Engineer: How does a helical minibinder grip a surface where exposed strands mix aromatic, polar and charged side chains beside proline-rich loops? The target is a carboxypeptidase regulatory-like domain-containing protein from Planctomycetaceae, possibly a single domain of it.

Target: MRQLSFLMLLNILLITGCSKGGSDAPALTSVSGVVMSKGKPMPGVNLEFRPEKSGAPSYATTNETGEFVLSYSDGREGAVPGSHTVKMIESFAPTSADGGDSPPPARPPGPPKEKTMKIEVKEDTTSMELSFD

Starting binder: SAKEKLEKLIVKFFEEEEASIYKELYRMMKDLLKKGQMSKGQLFRIVHKTYEEYIKENGDKDRAYVQNALFYIINMIKNVAQ

Predicted complex (target, then binder):
Amino acid sequence: MRQLSFLMLLNILLITGCSKGGSDAPALTSVSGVVMSKGKPMPGVNLEFRPEKSGAPSYATTNETGEFVLSYSDGREGAVPGSHTVKMIESFAPTSADGGDSPPPARPPGPPKEKTMKIEVKEDTTSMELSFD
Amino acid sequence: SAKEKLEKLIVKFFEEEEASIYKELYRMMKDLLKKGQMSKGQLFRIVHKTYEEYIKENGDKDRAYVQNALFYIINMIKNVAQ
């Protein structure tokens, strides 16, 4: 069997996707923690960790105990290591009109409260504590 | 296509932010995952791309509200069974 003949056929097909896979998803590190406000865990906070150098953002929303676990933009757990600009934004429910007898009143919500800070994401960052104050 | 239908529904949720649209998104994403037509990774990428395009077209006006809608969809994908 001439391996070069099969490799030439595969080389033509390598254009098809293997070369495009050369920009593999970046390595991620786990990031988890809690958001505090006025000394209490704060649920319902949307978190955006946007890396300052390379990579895509990671996201989370704090649960009922104010805790969060970041997910990267492709769905894997974690964030790229390095400096991040972190935005914390109060969440609010979508407007509900289902089941009402009359149209809901127009309620343009004011802009949600937000806070921005810079955080260095290190390997295996657990128990991070963020202040929304 | 399923991708185009999903993208249009995501944009509608960014525009209207209504719970009925959120429920419709959930049903569509659940169906796409169950039938193997998309993966969670594909759903995340479509949602983030749609958001970035929406913000580019509409500027920073109402960005905080659209971002809140984005987080609802992100959390939906995290919680939908595969």

Analyst: It has to cover nonpolar patches while leaving polar groups with partners. All structures and binding outcomes here are computational estimates, and none has been measured.

Engineer: Binder Tyr72, in helix 4, lies against target Phe92 and Pro94 and hydrogen-bonds to the Phe92 backbone. What does Tyr72Lys do?

Analyst: Computed binding goes down. Lysine touches target Pro104 instead, and the binder shifts, losing the contact of its Phe13 with target Pro94 and the backbone bonds of its Glu17 with target Thr95. The ring probably helps hold that loop.

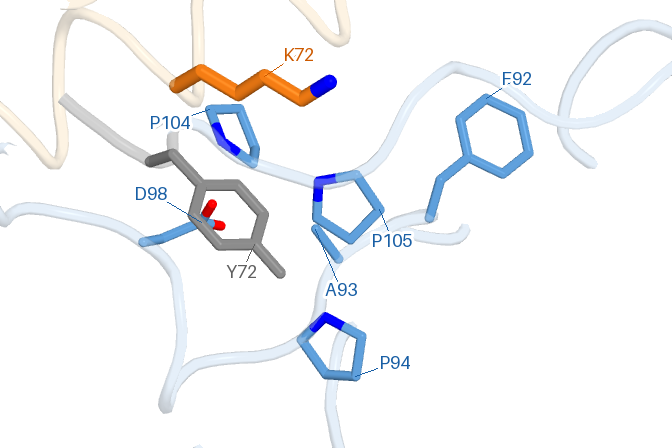
Tyr72Lys near target Phe92, Pro94 and Pro104, with the old side chain gray, the new one orange and target residues blue. Dashes in these pictures mark polar contacts in a single prediction; the text follows the consensus of the predictions, so the two can differ.

Engineer: And Ala19Gln+Phe71Tyr? In helix 2, Ala19 pairs its backbone with target Thr95; in helix 4, Phe71 covers target Asn46, Leu47 and Tyr59.

Analyst: This mutant ranks lower. Gln19 adds contacts with target Pro94 and Ser96, while Tyr71 hydrogen-bonds to the backbone of target Leu47 and Glu48. Burying polar groups may cost more than these bonds repay, but neither mutation is isolated.

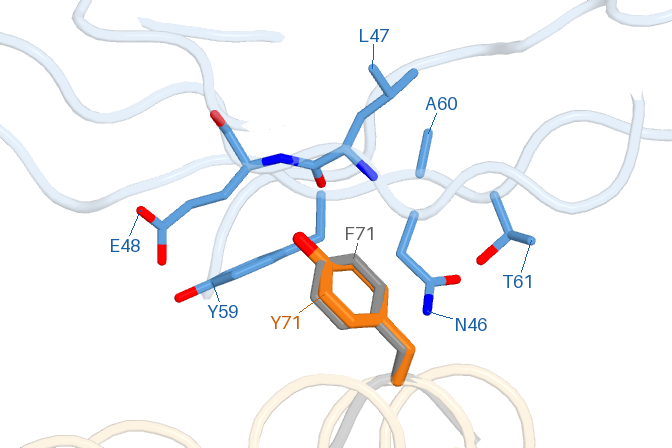
Phe71Tyr beside target Asn46, Leu47, Glu48 and Tyr59.

Engineer: What about Phe71Ile, on that same strand patch?

Analyst: It is predicted to be neutral, so Phe71 stays. Isoleucine still touches target Asn46 and Tyr59 but loses Leu47. New bonds from binder Tyr51 and Arg63 to target Glu48 may compensate.

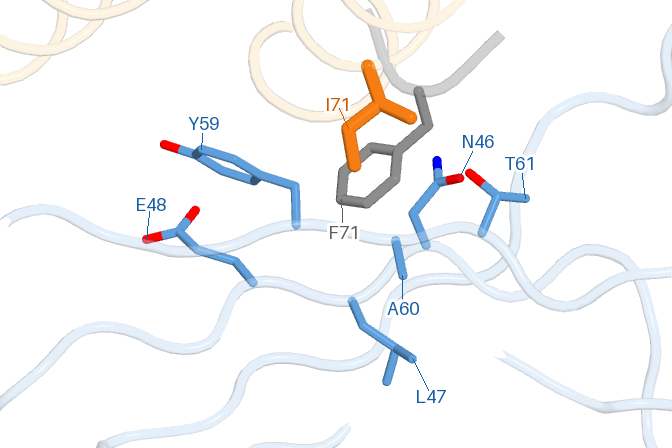
Phe71Ile with target Asn46, Leu47 and Tyr59.

Engineer: And replacing that ring with a charge, Phe71Lys?

Analyst: Computed binding drops sharply, and the binder can no longer be placed reliably. The likely problem is burying a charge on a patch that suits a hydrocarbon.

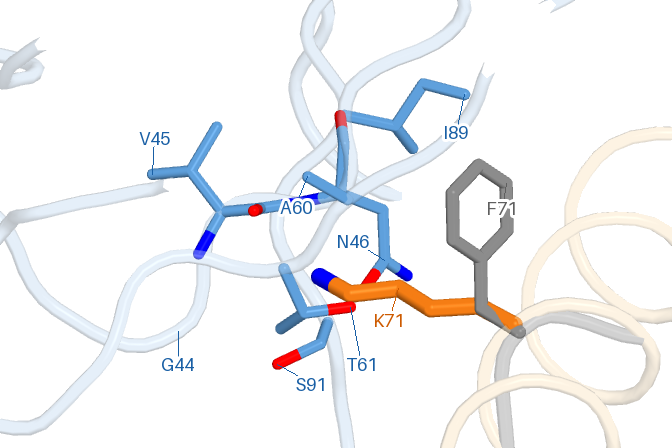
Phe71Lys, overlaid on the parent's pose, near target Asn46, Ala60 and Thr61.

Engineer: Binder Ala64, at the start of helix 4, touches target Pro112. How does Ala64Pro fare?

Analyst: It ranks higher and becomes the parent sequence. Proline keeps that contact while the binder shifts, bringing its Ala19 against target Pro103 and releasing its Phe13 and Glu17 contacts. Proline often suits a helix's first turn and may stiffen this one.

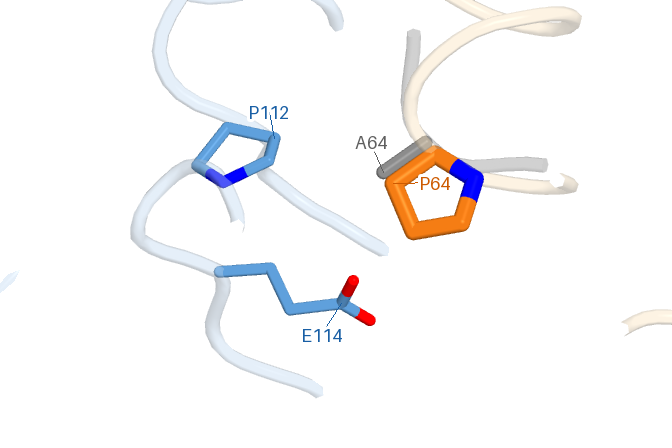
Ala64Pro near target Pro112 and Glu114.

Engineer: In the adjoining binder loop, Arg63 forms a salt bridge with target Glu114 but sits near target Lys87. What about Arg63Asn?

Analyst: It is predicted to improve binding and is carried forward. Asn63 makes no lasting target contact, but the pose moves and binder Phe13 and Glu17 regain theirs. Relieving repulsion from Lys87 may outweigh losing the salt bridge.

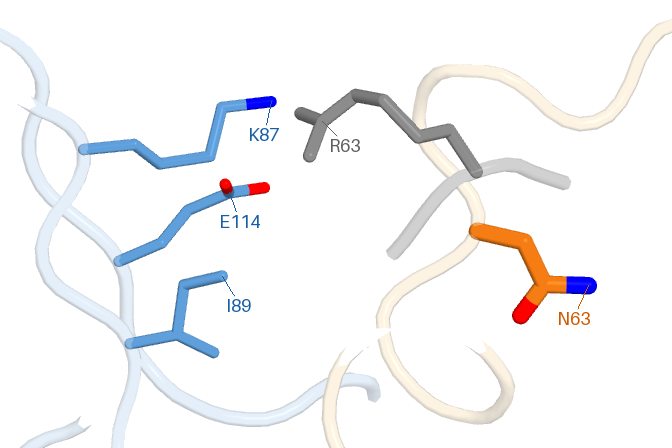
Arg63Asn with target Lys87, Ile89 and Glu114.

Engineer: Binder Ile74, in helix 4, rests on target Tyr59. What happens with Ile74Asn?

Analyst: The mutant ranks far lower. Asparagine only grazes the ring, suggesting that Tyr59 needs nonpolar cover from this position.

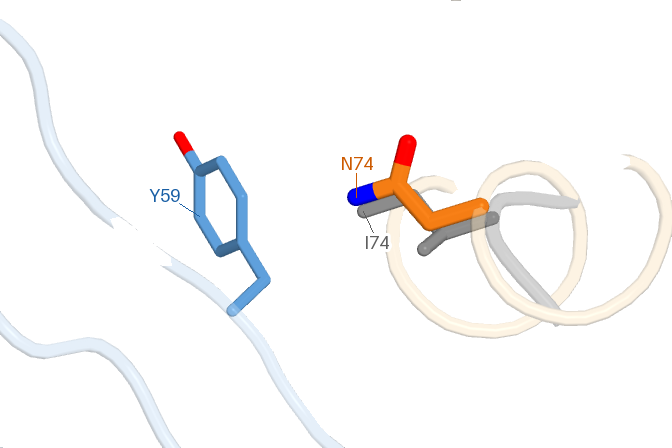
Ile74Asn beside target Tyr59.

Engineer: And Gly41Arg+Leu70His? Gly41, in helix 3, hardly reaches target Asp74, while Leu70, in helix 4, leans on target Tyr59.

Analyst: Computed binding goes up, and both join the parent sequence. Arg41 hydrogen-bonds to the Asp74 backbone and lies against target Asp74 and Arg76, despite the latter's like charge. His70 stays on Tyr59. Arginine's reach could explain the gain, but the mutations' contributions are not separated.

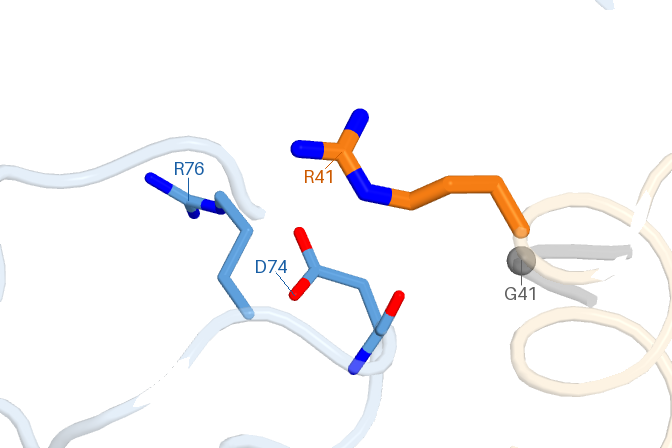
Gly41Arg with target Asp74 and Arg76.

Engineer: Binder Gln67, in helix 4, contacts target Ile89. What does Gln67Leu do?

Analyst: The rank is about the same, so glutamine stays. Leucine also meets Ile89. The binder shifts, trading its Phe13 and Glu17 contacts for others around target Gly100, Ser102 and Pro103, apparently an even exchange.

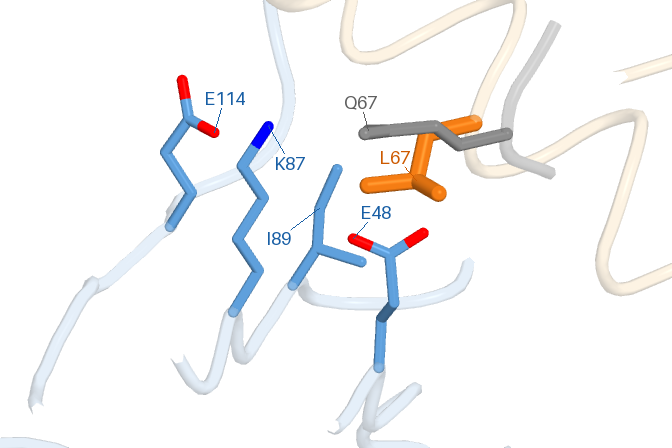
Gln67Leu near target Glu48, Lys87 and Ile89.

Engineer: What about Glu16Arg+Phe71Tyr? Glu16, in helix 1, brushes target Thr95, and Phe71 now covers target Asn46, Leu47, Glu48 and Tyr59.

Analyst: The pair is predicted to be deleterious. Arg16 finds no stable partner, Tyr71 again bonds to the target's strand backbone, and binder Gln67 leaves target Ile89. Both tyrosine mutants rank lower, which casts suspicion on the hydroxyl, though each carries another mutation.

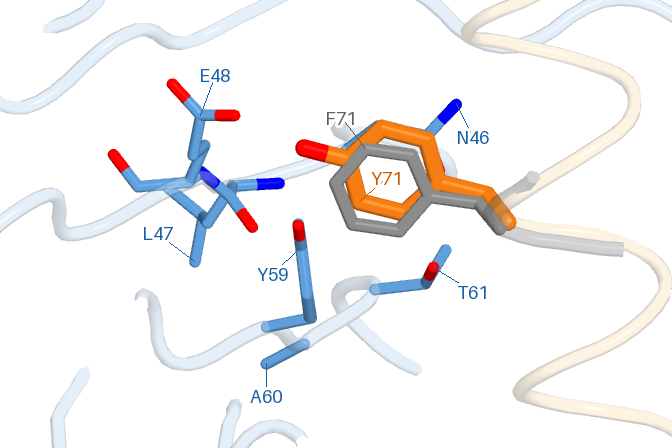
Phe71Tyr among target Asn46, Leu47, Glu48 and Tyr59.

Engineer: Binder Tyr51, in helix 3, lightly touches target Glu48, Arg50 and Tyr59. How does Tyr51Ser compare?

Analyst: It is predicted to impair binding. Serine has no persistent target contact. Such light contacts hardly explain the loss; perhaps the ring also supports the binder's own helices.

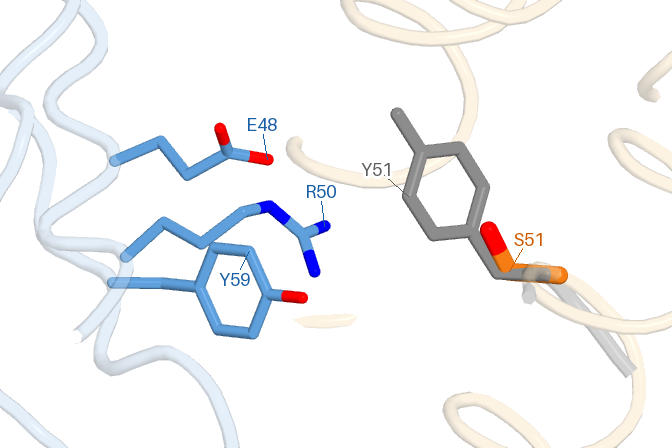
Tyr51Ser near target Glu48, Arg50 and Tyr59.

Engineer: And Ala19Glu, where the binder's backbone pairs with target Thr95?

Analyst: Computed binding holds level, and alanine remains. Glutamate preserves the pairing and adds a hydrogen bond to target Ser96, which may be worth little in competition with water.

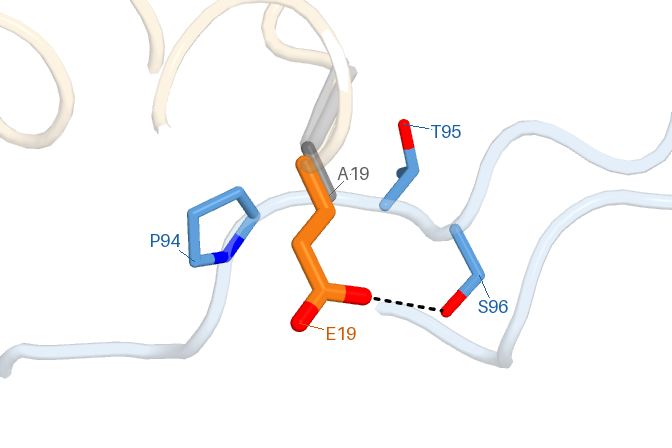
Ala19Glu alongside target Pro94, Thr95 and Ser96.

Engineer: What about Lys56Glu+Asn68Val? Lys56, in helix 3, has no regular target partner. Asn68, in helix 4, lies against target Phe92 and hydrogen-bonds to its backbone and to target Asn46.

Analyst: Together they are predicted to be neutral and are not kept. Glu56 remains unengaged, and Val68 loses the hydrogen bonds, only skimming the target. In the shifted pose, binder Tyr22 and Tyr26 reach target Ser102 and Gly100, possibly compensating.

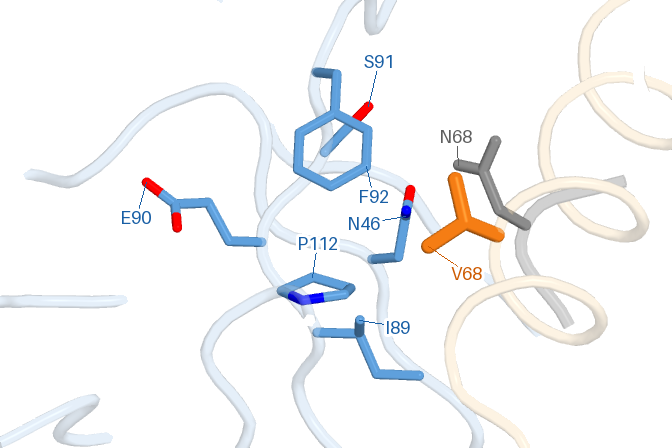
Asn68Val near target Asn46, Ile89, Glu90 and Pro112.

Engineer: And Lys56Glu alone, at that unengaged position?

Analyst: It ranks about level with the parent sequence, which stands. Neither side chain holds onto the target, so the charge probably matters little.

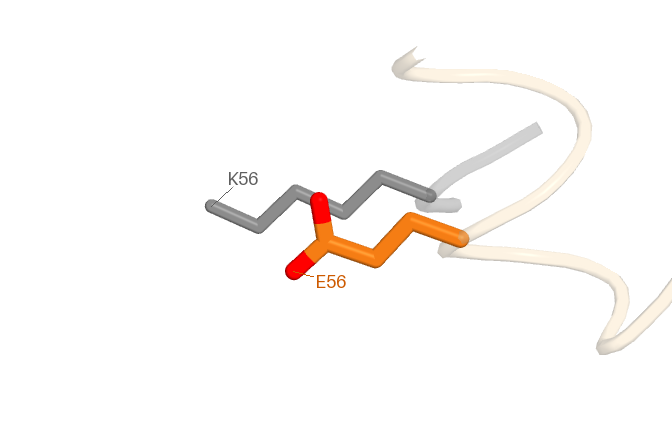
Lys56Glu, with no target residue close enough to draw.

Engineer: What does Glu16Asp do, given that glancing contact with target Thr95?

Analyst: Computed binding is essentially unchanged, so Glu16 stays. Aspartate has no lasting partner. Binder Glu17 loses its bonds to Thr95, and binder Phe13 moves from target Pro94 to Pro104, suggesting that this loop has comparable alternative arrangements.

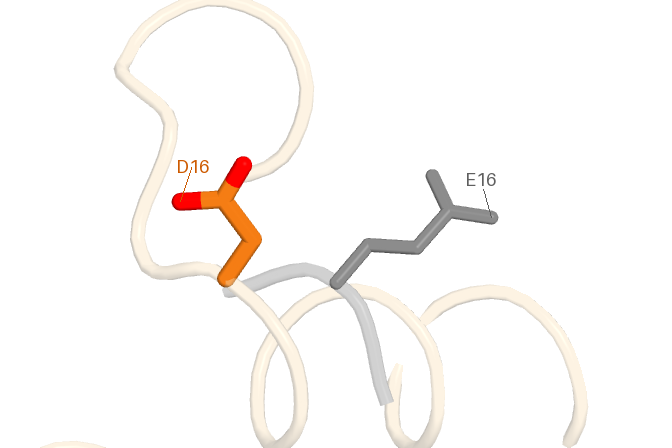
Glu16Asp, with no target residue within drawing range.

Engineer: How about Asn68Val alone, replacing the amide that bonds to target Asn46 and Phe92?

Analyst: It is predicted to be neutral and is not adopted. Valine rests against Phe92 without those bonds, and the binder shifts, bringing its Tyr26 onto target Gly100. Nonpolar contact may offset the lost polar ones.

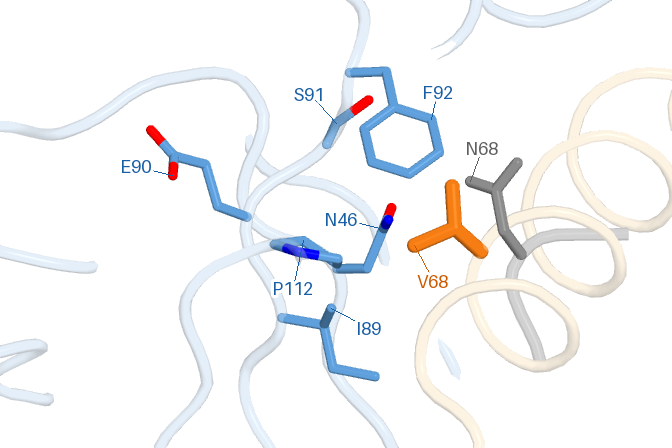
Asn68Val beside target Asn46 and Phe92.

Engineer: And Arg45Asn+Asn68Val? Arg45, in helix 3, just reaches target Asp74, and Asn68 has those same bonds.

Analyst: The rank hardly moves, leaving the parent sequence in place. Asn45 still grazes Asp74, and Val68 makes only faint contacts. Binder Phe13 and Glu17 let go, as in the other valine mutants, while binder Ala19 and Tyr22 meet target Pro103, perhaps balancing the loss.

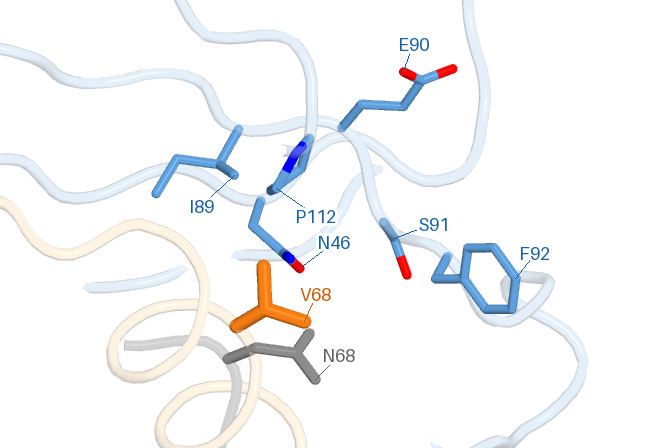
Asn68Val with target Asn46, Ile89, Glu90 and Pro112.

Engineer: Which design ranks highest overall?

Analyst: The one carrying Gly41Arg+Arg63Asn+Ala64Pro+Leu70His. It ranks far above the start, and its interface is predicted with confidence.

Final binder: SAKEKLEKLIVKFFEEEEASIYKELYRMMKDLLKKGQMSKRQLFRIVHKTYEEYIKENGDKDNPYVQNAHFYIINMIKNVAQ

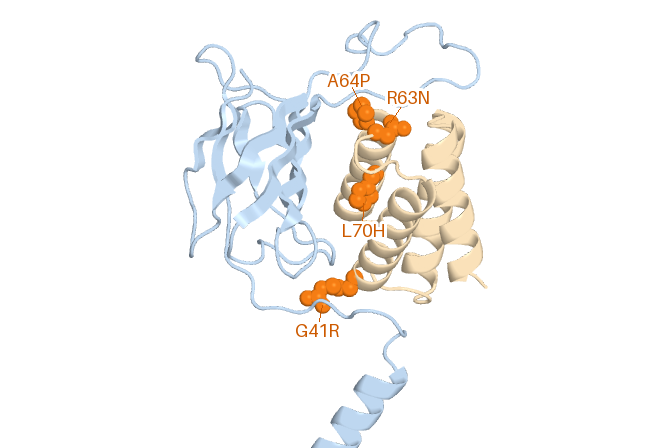
The final complex, with the target pale blue, the binder pale orange and side chains that differ from the start as orange spheres.

Engineer: So what does this target want from a binder?

Analyst: The predictions favor an interface built on helix 4: phenylalanine or isoleucine at 71 over target Asn46 and Tyr59, nonpolar Ile74 on Tyr59, and aromatic Tyr72 against target Phe92 and Pro94. They also favor keeping binder Tyr51, starting helix 4 with Pro64, placing uncharged Asn63 before it, and combining Arg41 with His70. Binder positions 16, 19, 56, 67 and 68 each tolerate the single mutation tried. The predictions disfavor lysine at 71 or 72, asparagine at 74, serine at 51 and possibly tyrosine at 71. Preserving nonpolar cover appears to matter more here than adding hydrogen bonds.